Editing a minibinder against a DUF5858 domain protein

The target is a DUF5858 domain-containing protein from Sulfolobaceae.

Target sequence: MSELEVSLRKMKSKGDKESVLQFLREIMKLIPPSDDFGISLSKKGVHEYVLDRNGVVVISLSEDEFLPFFSANHKRIELDKIPDDVLRDIKVNWKNILDQLRDYALEYSKLDKKYLKVADEINGVLFENL

Starting binder: SALREAEEALADFLSERIDTLSSEEEFAAMRGIIKGLLVFAKKNKNYRFFRQMTEVLNHFNAAFFEFLAEQARRRRRRRR

Folding the sequences together gives this model.
């Protein structure tokens, strides 16, 4: 049983913050070494929480109601600062999160064939935990 | 990759274009283009391009702020 699958099962059984964070850490180990990818974890209003190799980034687009400006931001947050409602979304949507990682691993395998095996591992976890 | 190179070229082009904007209509058009590209990048989960376009937006906002400040100076009594 892979470390990813162990962490998934612990998250599903315990459901506490640390089990969710450990699941994210196991996913981070499998993300290809590129800075042009992120896994959407949760969308909350104008904010989107995205996981990459280095942790969580919050991405936003907003318009000022009063001035003719708009803003776009991206800000890295520490894993222990992930809001509880985002942690809940991760627990609920783990399958979609793994689907995103698998799809990227398949695309990245065009550059590094070892990521075919990563995609196969993820597919195994998905099938074993339906 | 060809896509990454095209995104970098587009970001560079827009940044140079921002330096030539001189009318409210030109700023409004560029604002729409930059917003559309940020929305598109976010929707397509192209977070690297989103970050590149955030830098372009920051450049645009600085230029637009300076344009608005210049318009305010021109509205003084001495300039009508």
């Amino acid at each position: 049983m892979s470390e990813l699958e162990v962490s998934l099962r612990k998250m599903k059984s315990k459901g506490d913050k640390e089990s969710v964070l450990q699941f994210l850490r196991e996913i981070m180990k499998l993300i290809p070494p590129s800075d042009d990818f992120g896994i959407s974890l949760s969308k909350k209003g104008v904010h989107e929480y995205v996981l990459d190799r280095n942790g969580v980034v919050v991405i936003s687009l907003s318009e000022d109601e009063f001035l003719p400006f708009f803003s776009a931001n991206h800000k890295r947050i520490e894993l222990d600062k992930i809001p509880d409602d985002v942690l809940r979304d991760i627990k609920v949507n783990w399958k979609n999160i793994l689907d995103q990682l698998r799809d990227y691993a398949l695309e990245y395998s065009k550059l590094d064939k070892k990521y075919l095996k990563v995609a196969d591992e993820i597919n195994g976890v998905l099938f074993e935990n339906l | 990759s060809a896509l990454r190179e095209a995104e970098e070229a587009l970001a560079d082009f827009l940044s140079e274009r921002i330096d030539t904007l001189s009318s409210e209509e030109e700023f409004a058009a560029m604002r729409g283009i930059i917003k559309g590209l940020l929305v598109f990048a976010k929707k397509n989960k192209n977070y690297r391009f989103f970050r590149q376009m955030t830098e372009v937006l920051n450049h645009f906002n600085a230029a637009f702020f300076e344009f608005l400040a210049e318009q305010a100076r021109r509205r003084r009594r001495r300039r009508r």

Every structure and every effect on binding described here is computed, not measured.

Binder Y47, in helix 3, lies against target G38, V50 and I59 and hydrogen-bonds to target E48. With Y47L, is binding tightened or loosened?

Prediction: Tightened, and this mutant becomes the incumbent. Leucine gives up the hydrogen bond but meets target V50, D52, V57 and I59, while binder K45 and V39 gain contacts. A branched aliphatic side chain probably fits this largely hydrophobic strand surface better than a phenol ring.

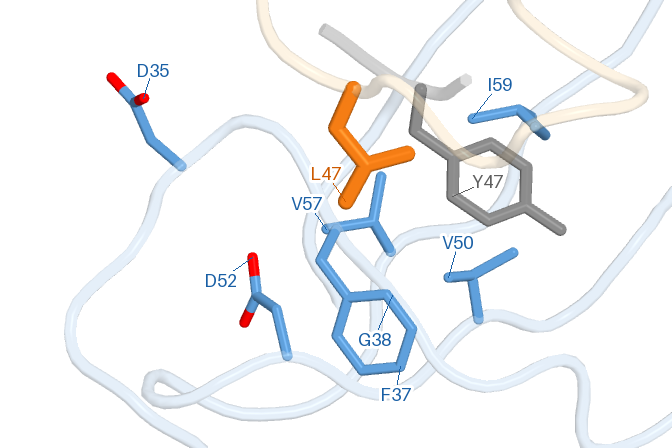
Y47L near target V50, D52, V57 and I59, with the old side chain gray, the new one orange and target residues blue. Throughout, dashed lines are the polar contacts of just the one model drawn; some don't hold up in repeat predictions, and the text doesn't count them.

Binder D12, in helix 1, has no steady contact with the target. Does the D12E mutant hold on as well as the incumbent?

Prediction: Yes, just as well, and the incumbent stays. Glutamate keeps the charge and also makes no lasting contact, so little changes.

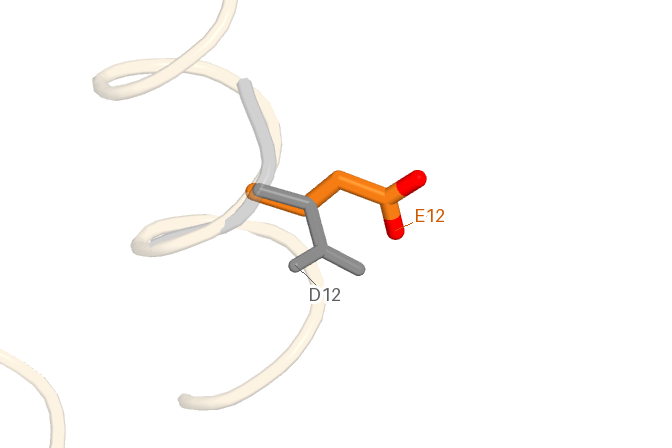
D12E, with no target residue close enough to draw.

Binder F65, in helix 3, rests on target F69. Is binding lower or higher after F65L?

Prediction: Neither; essentially the same, so the edit is not kept. Leucine still reaches target F69, suggesting that this contact needs no aromatic ring.

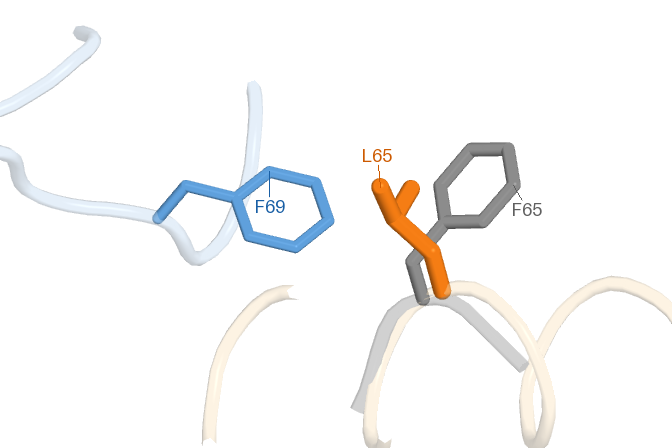
F65L beside target F69.

In helix 2, binder R31 hydrogen-bonds to the backbone of target P68 and leans on target F70, while binder V39 touches target L61. Do R31E and V39I tighten or loosen binding?

Prediction: They loosen it, by the look of it. I39 keeps its contact, but E31 only grazes target F70, and binder I34, N61 and F64 lose contacts along target P68 to F70. Glutamate cannot replace arginine as a hydrogen-bond donor and may be repelled by target E63, though neither edit is tested alone.

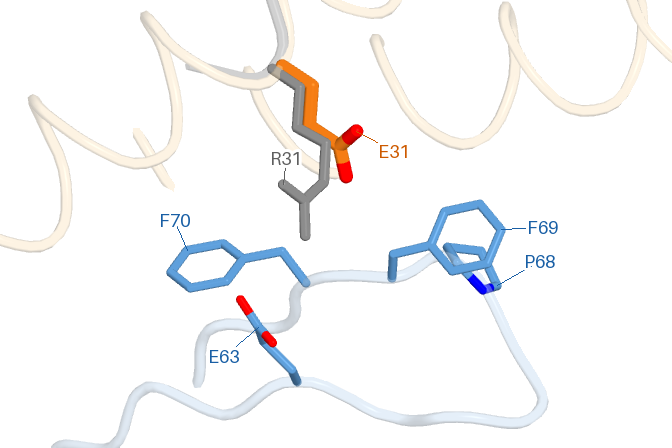
R31E near target E63, P68, F69 and F70.

Besides those contacts of R31 and V39, the incumbent has N61, in helix 3, touching target F69 and hydrogen-bonding to the backbone of target F70. Does a mutant with R31I, V39Y and N61V hold on as well?

Prediction: No, it holds on far less well. I31 shifts to target L67, Y39 meets target L61 and E63, and V61 has no steady partner. Losing both hydrogen bonds to the target backbone plausibly unsettles this end of the interface.

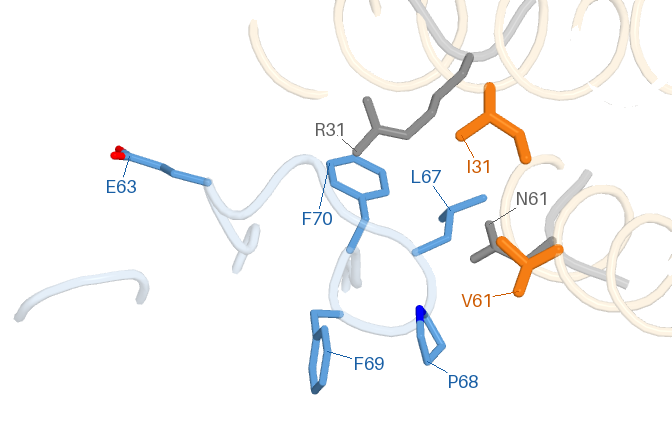
R31I and N61V near target E63 and L67 to F70.

In helix 3, binder R48 forms a salt bridge and a backbone hydrogen bond with target D35, and binder L68 brushes target P68 and F69. Is binding lower or higher after R48A and L68V?

Prediction: Lower. A48 still touches target D35 without either bond, and V68 falls out of contact. The lost charge pairing beside an acidic loop is the likelier cause, but the edits are not separated.

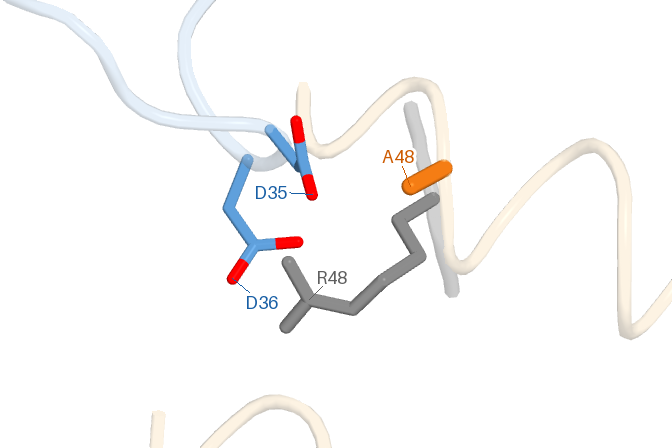
R48A beside target D35 and D36.

Binder L38, in helix 2, covers target L61, F70 and A72, with binder V39 also on target L61. Binder L57, in helix 3, covers target F70, S71 and A72. With L38I, V39N and L57M, is binding tightened or loosened?

Prediction: Greatly loosened. The binder no longer takes up a reliable position on the target, so no new contacts can be read. Reshaping this hydrophobic cluster while adding a polar amide may be too much at once.

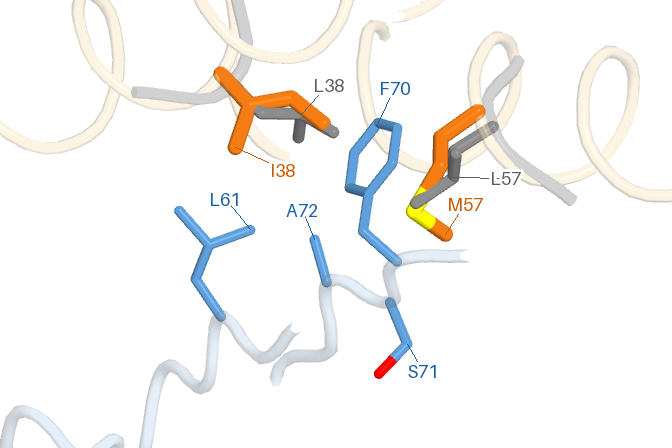
L38I and L57M near target L61, F70, S71 and A72.

Binder F50, in helix 3, spans target I59, A72 and H74, while binder R31 and L57 both contact target F70. Does a mutant with R31Q, F50H and L57I hold on as well as before?

Prediction: No, it holds on less well. Q31 keeps the hydrogen bond to target P68 but leaves F70. H50 hydrogen-bonds to target H74 but leaves A72, and I57 only skims target F70 and A72. Thinner hydrophobic cover over these two residues probably outweighs the new bond.

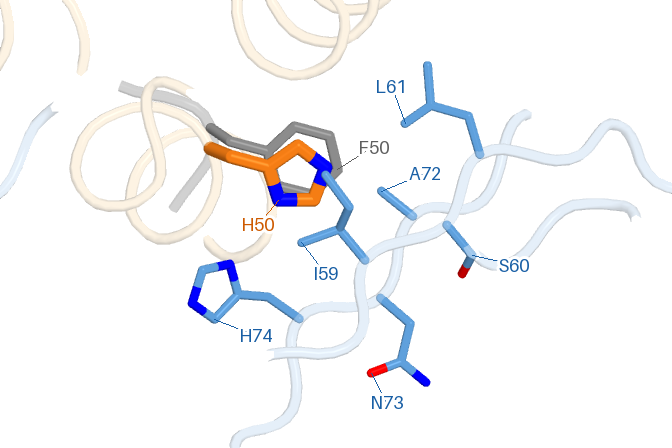
F50H near target I59, L61, A72 and H74.

Binder N46, in the loop before helix 3, touches target D36. Binder L47 sits among target V50, D52, V57 and I59, and binder N61 bonds to the backbone of target F70. Is binding lower or higher after N46A, L47F and N61Q?

Prediction: Much lower, with no dependable placement of the binder. A ring at 47 may fit less well than leucine, and a longer amide at 61 may miss its partner, but there are no contacts to settle it.

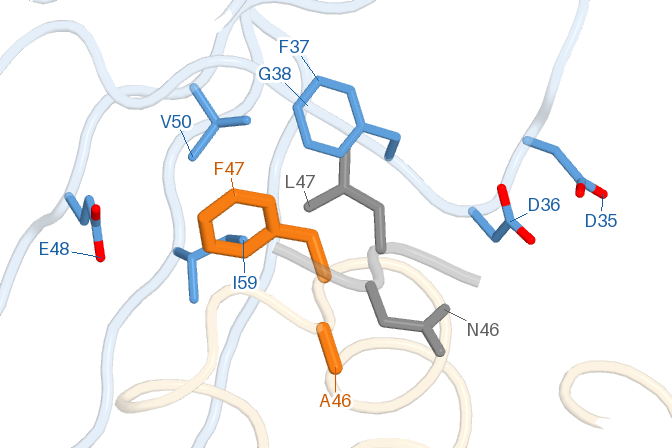
L47F and N46A near target D36, G38, V50 and I59.

Binder L57 lies across target F70, S71 and A72. With L57R alone, is binding tightened or loosened?

Prediction: Sharply loosened, and again the complex has no convincing arrangement. Arginine probably forces a long, charged side chain into a snug hydrophobic site with no acidic partner.

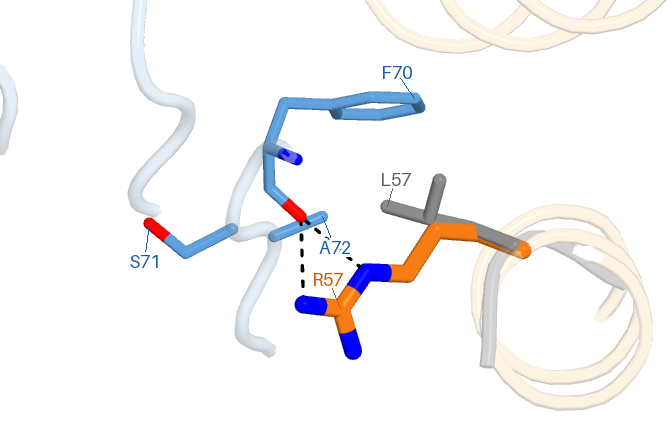
L57R beside target F70, S71 and A72.

In helix 2, binder K35 forms a salt bridge with target E63 and touches target F70, while binder N44 has no steady contact. Does the mutant with K35F and N44R hold on as well as before?

Prediction: Yes, and even better, so both edits join Y47L in the new incumbent. F35 lies against target L61, E63 and F70, whereas R44 only just reaches target D36. The ring's wider hydrophobic cover seems to repay the lost salt bridge, although the arginine may contribute.

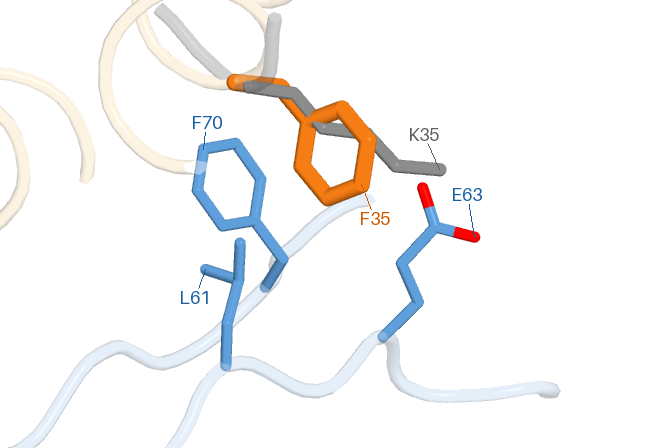
K35F near target L61, E63 and F70.

Binder F35 now covers target L61, E63 and F70, and binder K42, further along helix 2, pairs with target E48 and touches target I59. Is binding lower or higher after F35L and K42L?

Prediction: Lower. L35 no longer reaches target E63, L42 trades the salt bridge for contact with target L61, and binder V39 leaves that same leucine. The smaller side chain at 35, the change at 42, or both could be responsible.

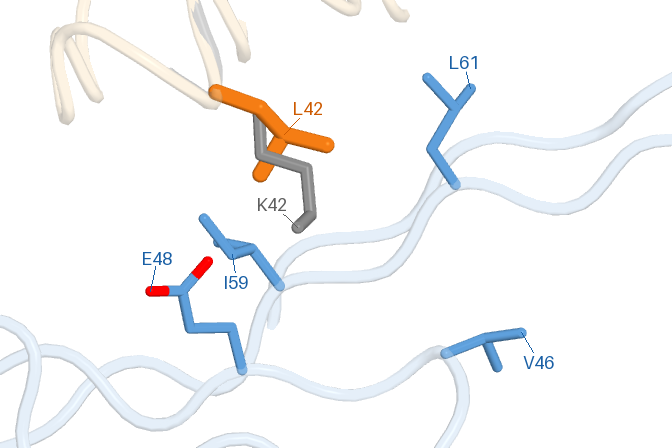
K42L near target V46, E48, I59 and L61.

Binder L38 covers target L61, F70 and A72, and binder K42 meets target E48 and I59. Binder R51, in helix 3, touches target H74 close to the positive charge of target R76. With L38I, K42M and R51A, is binding tightened or loosened?

Prediction: Tightened, and all three edits pass into the incumbent. I38 keeps leucine's partners, M42 lies on target I59 and L61, and A51 still touches target H74. Relief of charge repulsion and added hydrophobic contact are both plausible reasons. Evidently L38I, part of an earlier weaker mutant, is tolerated in this company.

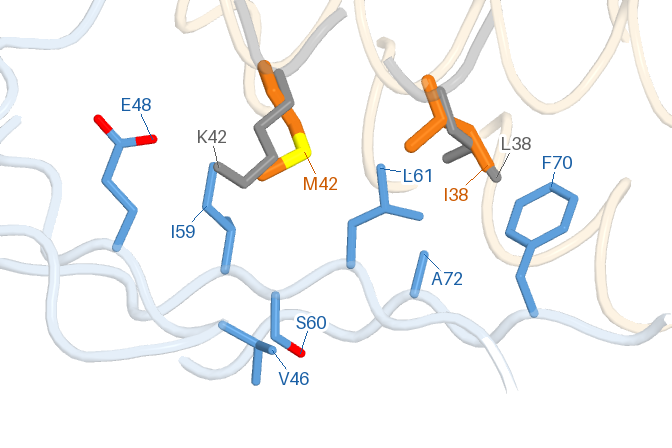
L38I and K42M near target E48, I59, L61, F70 and A72.

Binder N61 still touches target F69 and bonds to the backbone of target F70. Does the N61L mutant hold on as well as the incumbent?

Prediction: No, far less well. Leucine keeps the contact with target F69 but cannot make the hydrogen bond. This lone edit suggests that the exposed target backbone needs a polar partner.

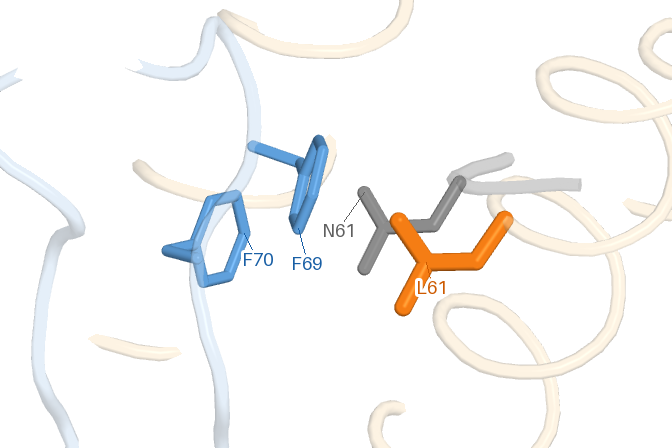
N61L beside target F69 and F70.

Binder M42 rests on target I59 and L61, and binder T54, in helix 3, on target A72 and H74. Is binding lower or higher after M42K and T54V?

Prediction: Neither, and the incumbent stands. K42 regains the salt bridge to target E48 while touching the same residues, and V54 keeps threonine's partners. Unless the edits cancel, methionine was probably not essential to the earlier gain.

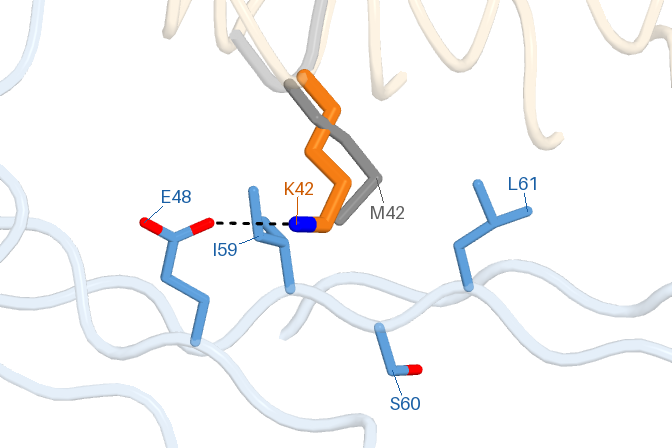
M42K near target E48, I59, S60 and L61.

Binder N61, with its hold on target F69 and F70, is edited again. With N61V alone, is binding tightened or loosened?

Prediction: Loosened, though less than with leucine. Valine touches target F69 without the hydrogen bond, and binder L57 slips off target A72. Two hydrophobic replacements of different size thus point to the missing amide as the cause.

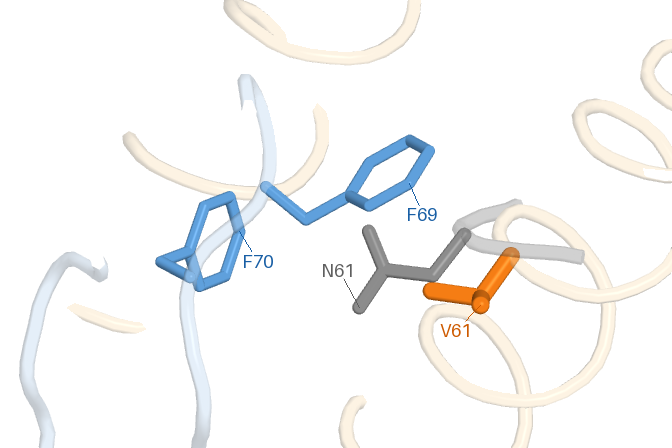
N61V beside target F69 and F70.

Binder M42 lies on target I59 and L61. Binder K45, in the loop, touches target S40 and V50, pairs with target E48 and shares a backbone hydrogen bond with target G38. Does a mutant with M42K and K45P hold on as well?

Prediction: Yes, just as well, and the incumbent is unchanged. P45 touches target G38 and V50 but loses both bonds. K42 takes over the salt bridge to target E48 and binder R44 gains a hydrogen bond with target Y104, which may compensate.

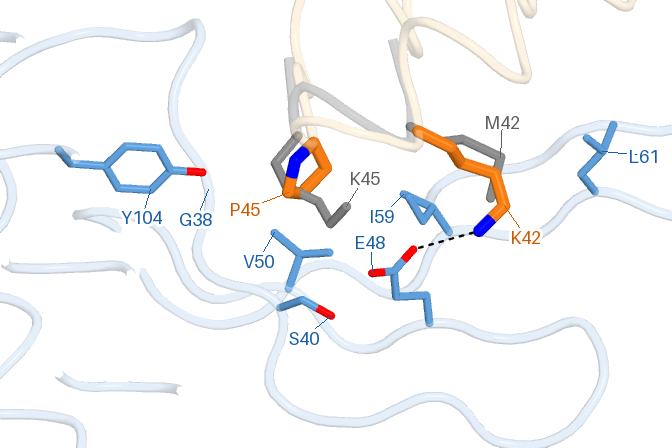
K45P and M42K near target G38, S40, E48, V50 and L61.

The best design overall carries K35F, L38I, K42M, N44R, Y47L and R51A, and is predicted to bind far better than the start.

Final binder: SALREAEEALADFLSERIDTLSSEEEFAAMRGIIFGLIVFAMKRKNLRFFAQMTEVLNHFNAAFFEFLAEQARRRRRRRR

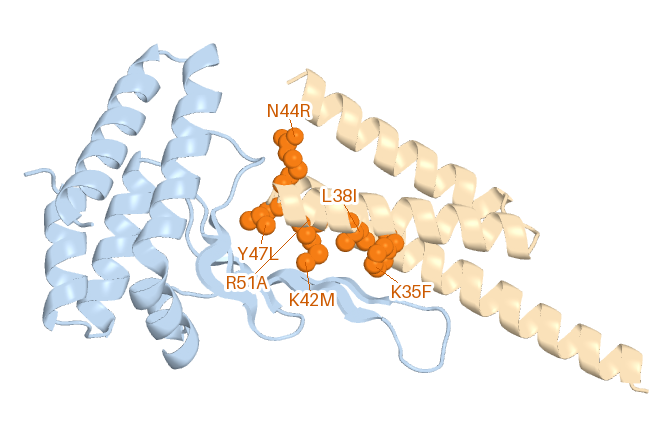
The final complex, with the target pale blue, the binder pale orange and side chains that differ from the start as orange spheres.

The predictions favor hydrophobic cover over the target's strands. That means phenylalanine at binder 35, isoleucine or leucine at 38, phenylalanine at 50 and leucine at 57 over target I59, L61, F70 and A72, with leucine at 47 against target V50 and V57. They also favor a few well-placed polar groups, most clearly binder N61 on the backbone of target F70. With less certainty, they favor binder R31 on the backbone of target P68, binder R48 beside target D35, and alanine at binder 51 near target R76. Binder positions 42, 45, 54 and 65 appear more forgiving. The changes to avoid are arginine at 57, a hydrophobic replacement for N61 and, probably, a negative charge at 31.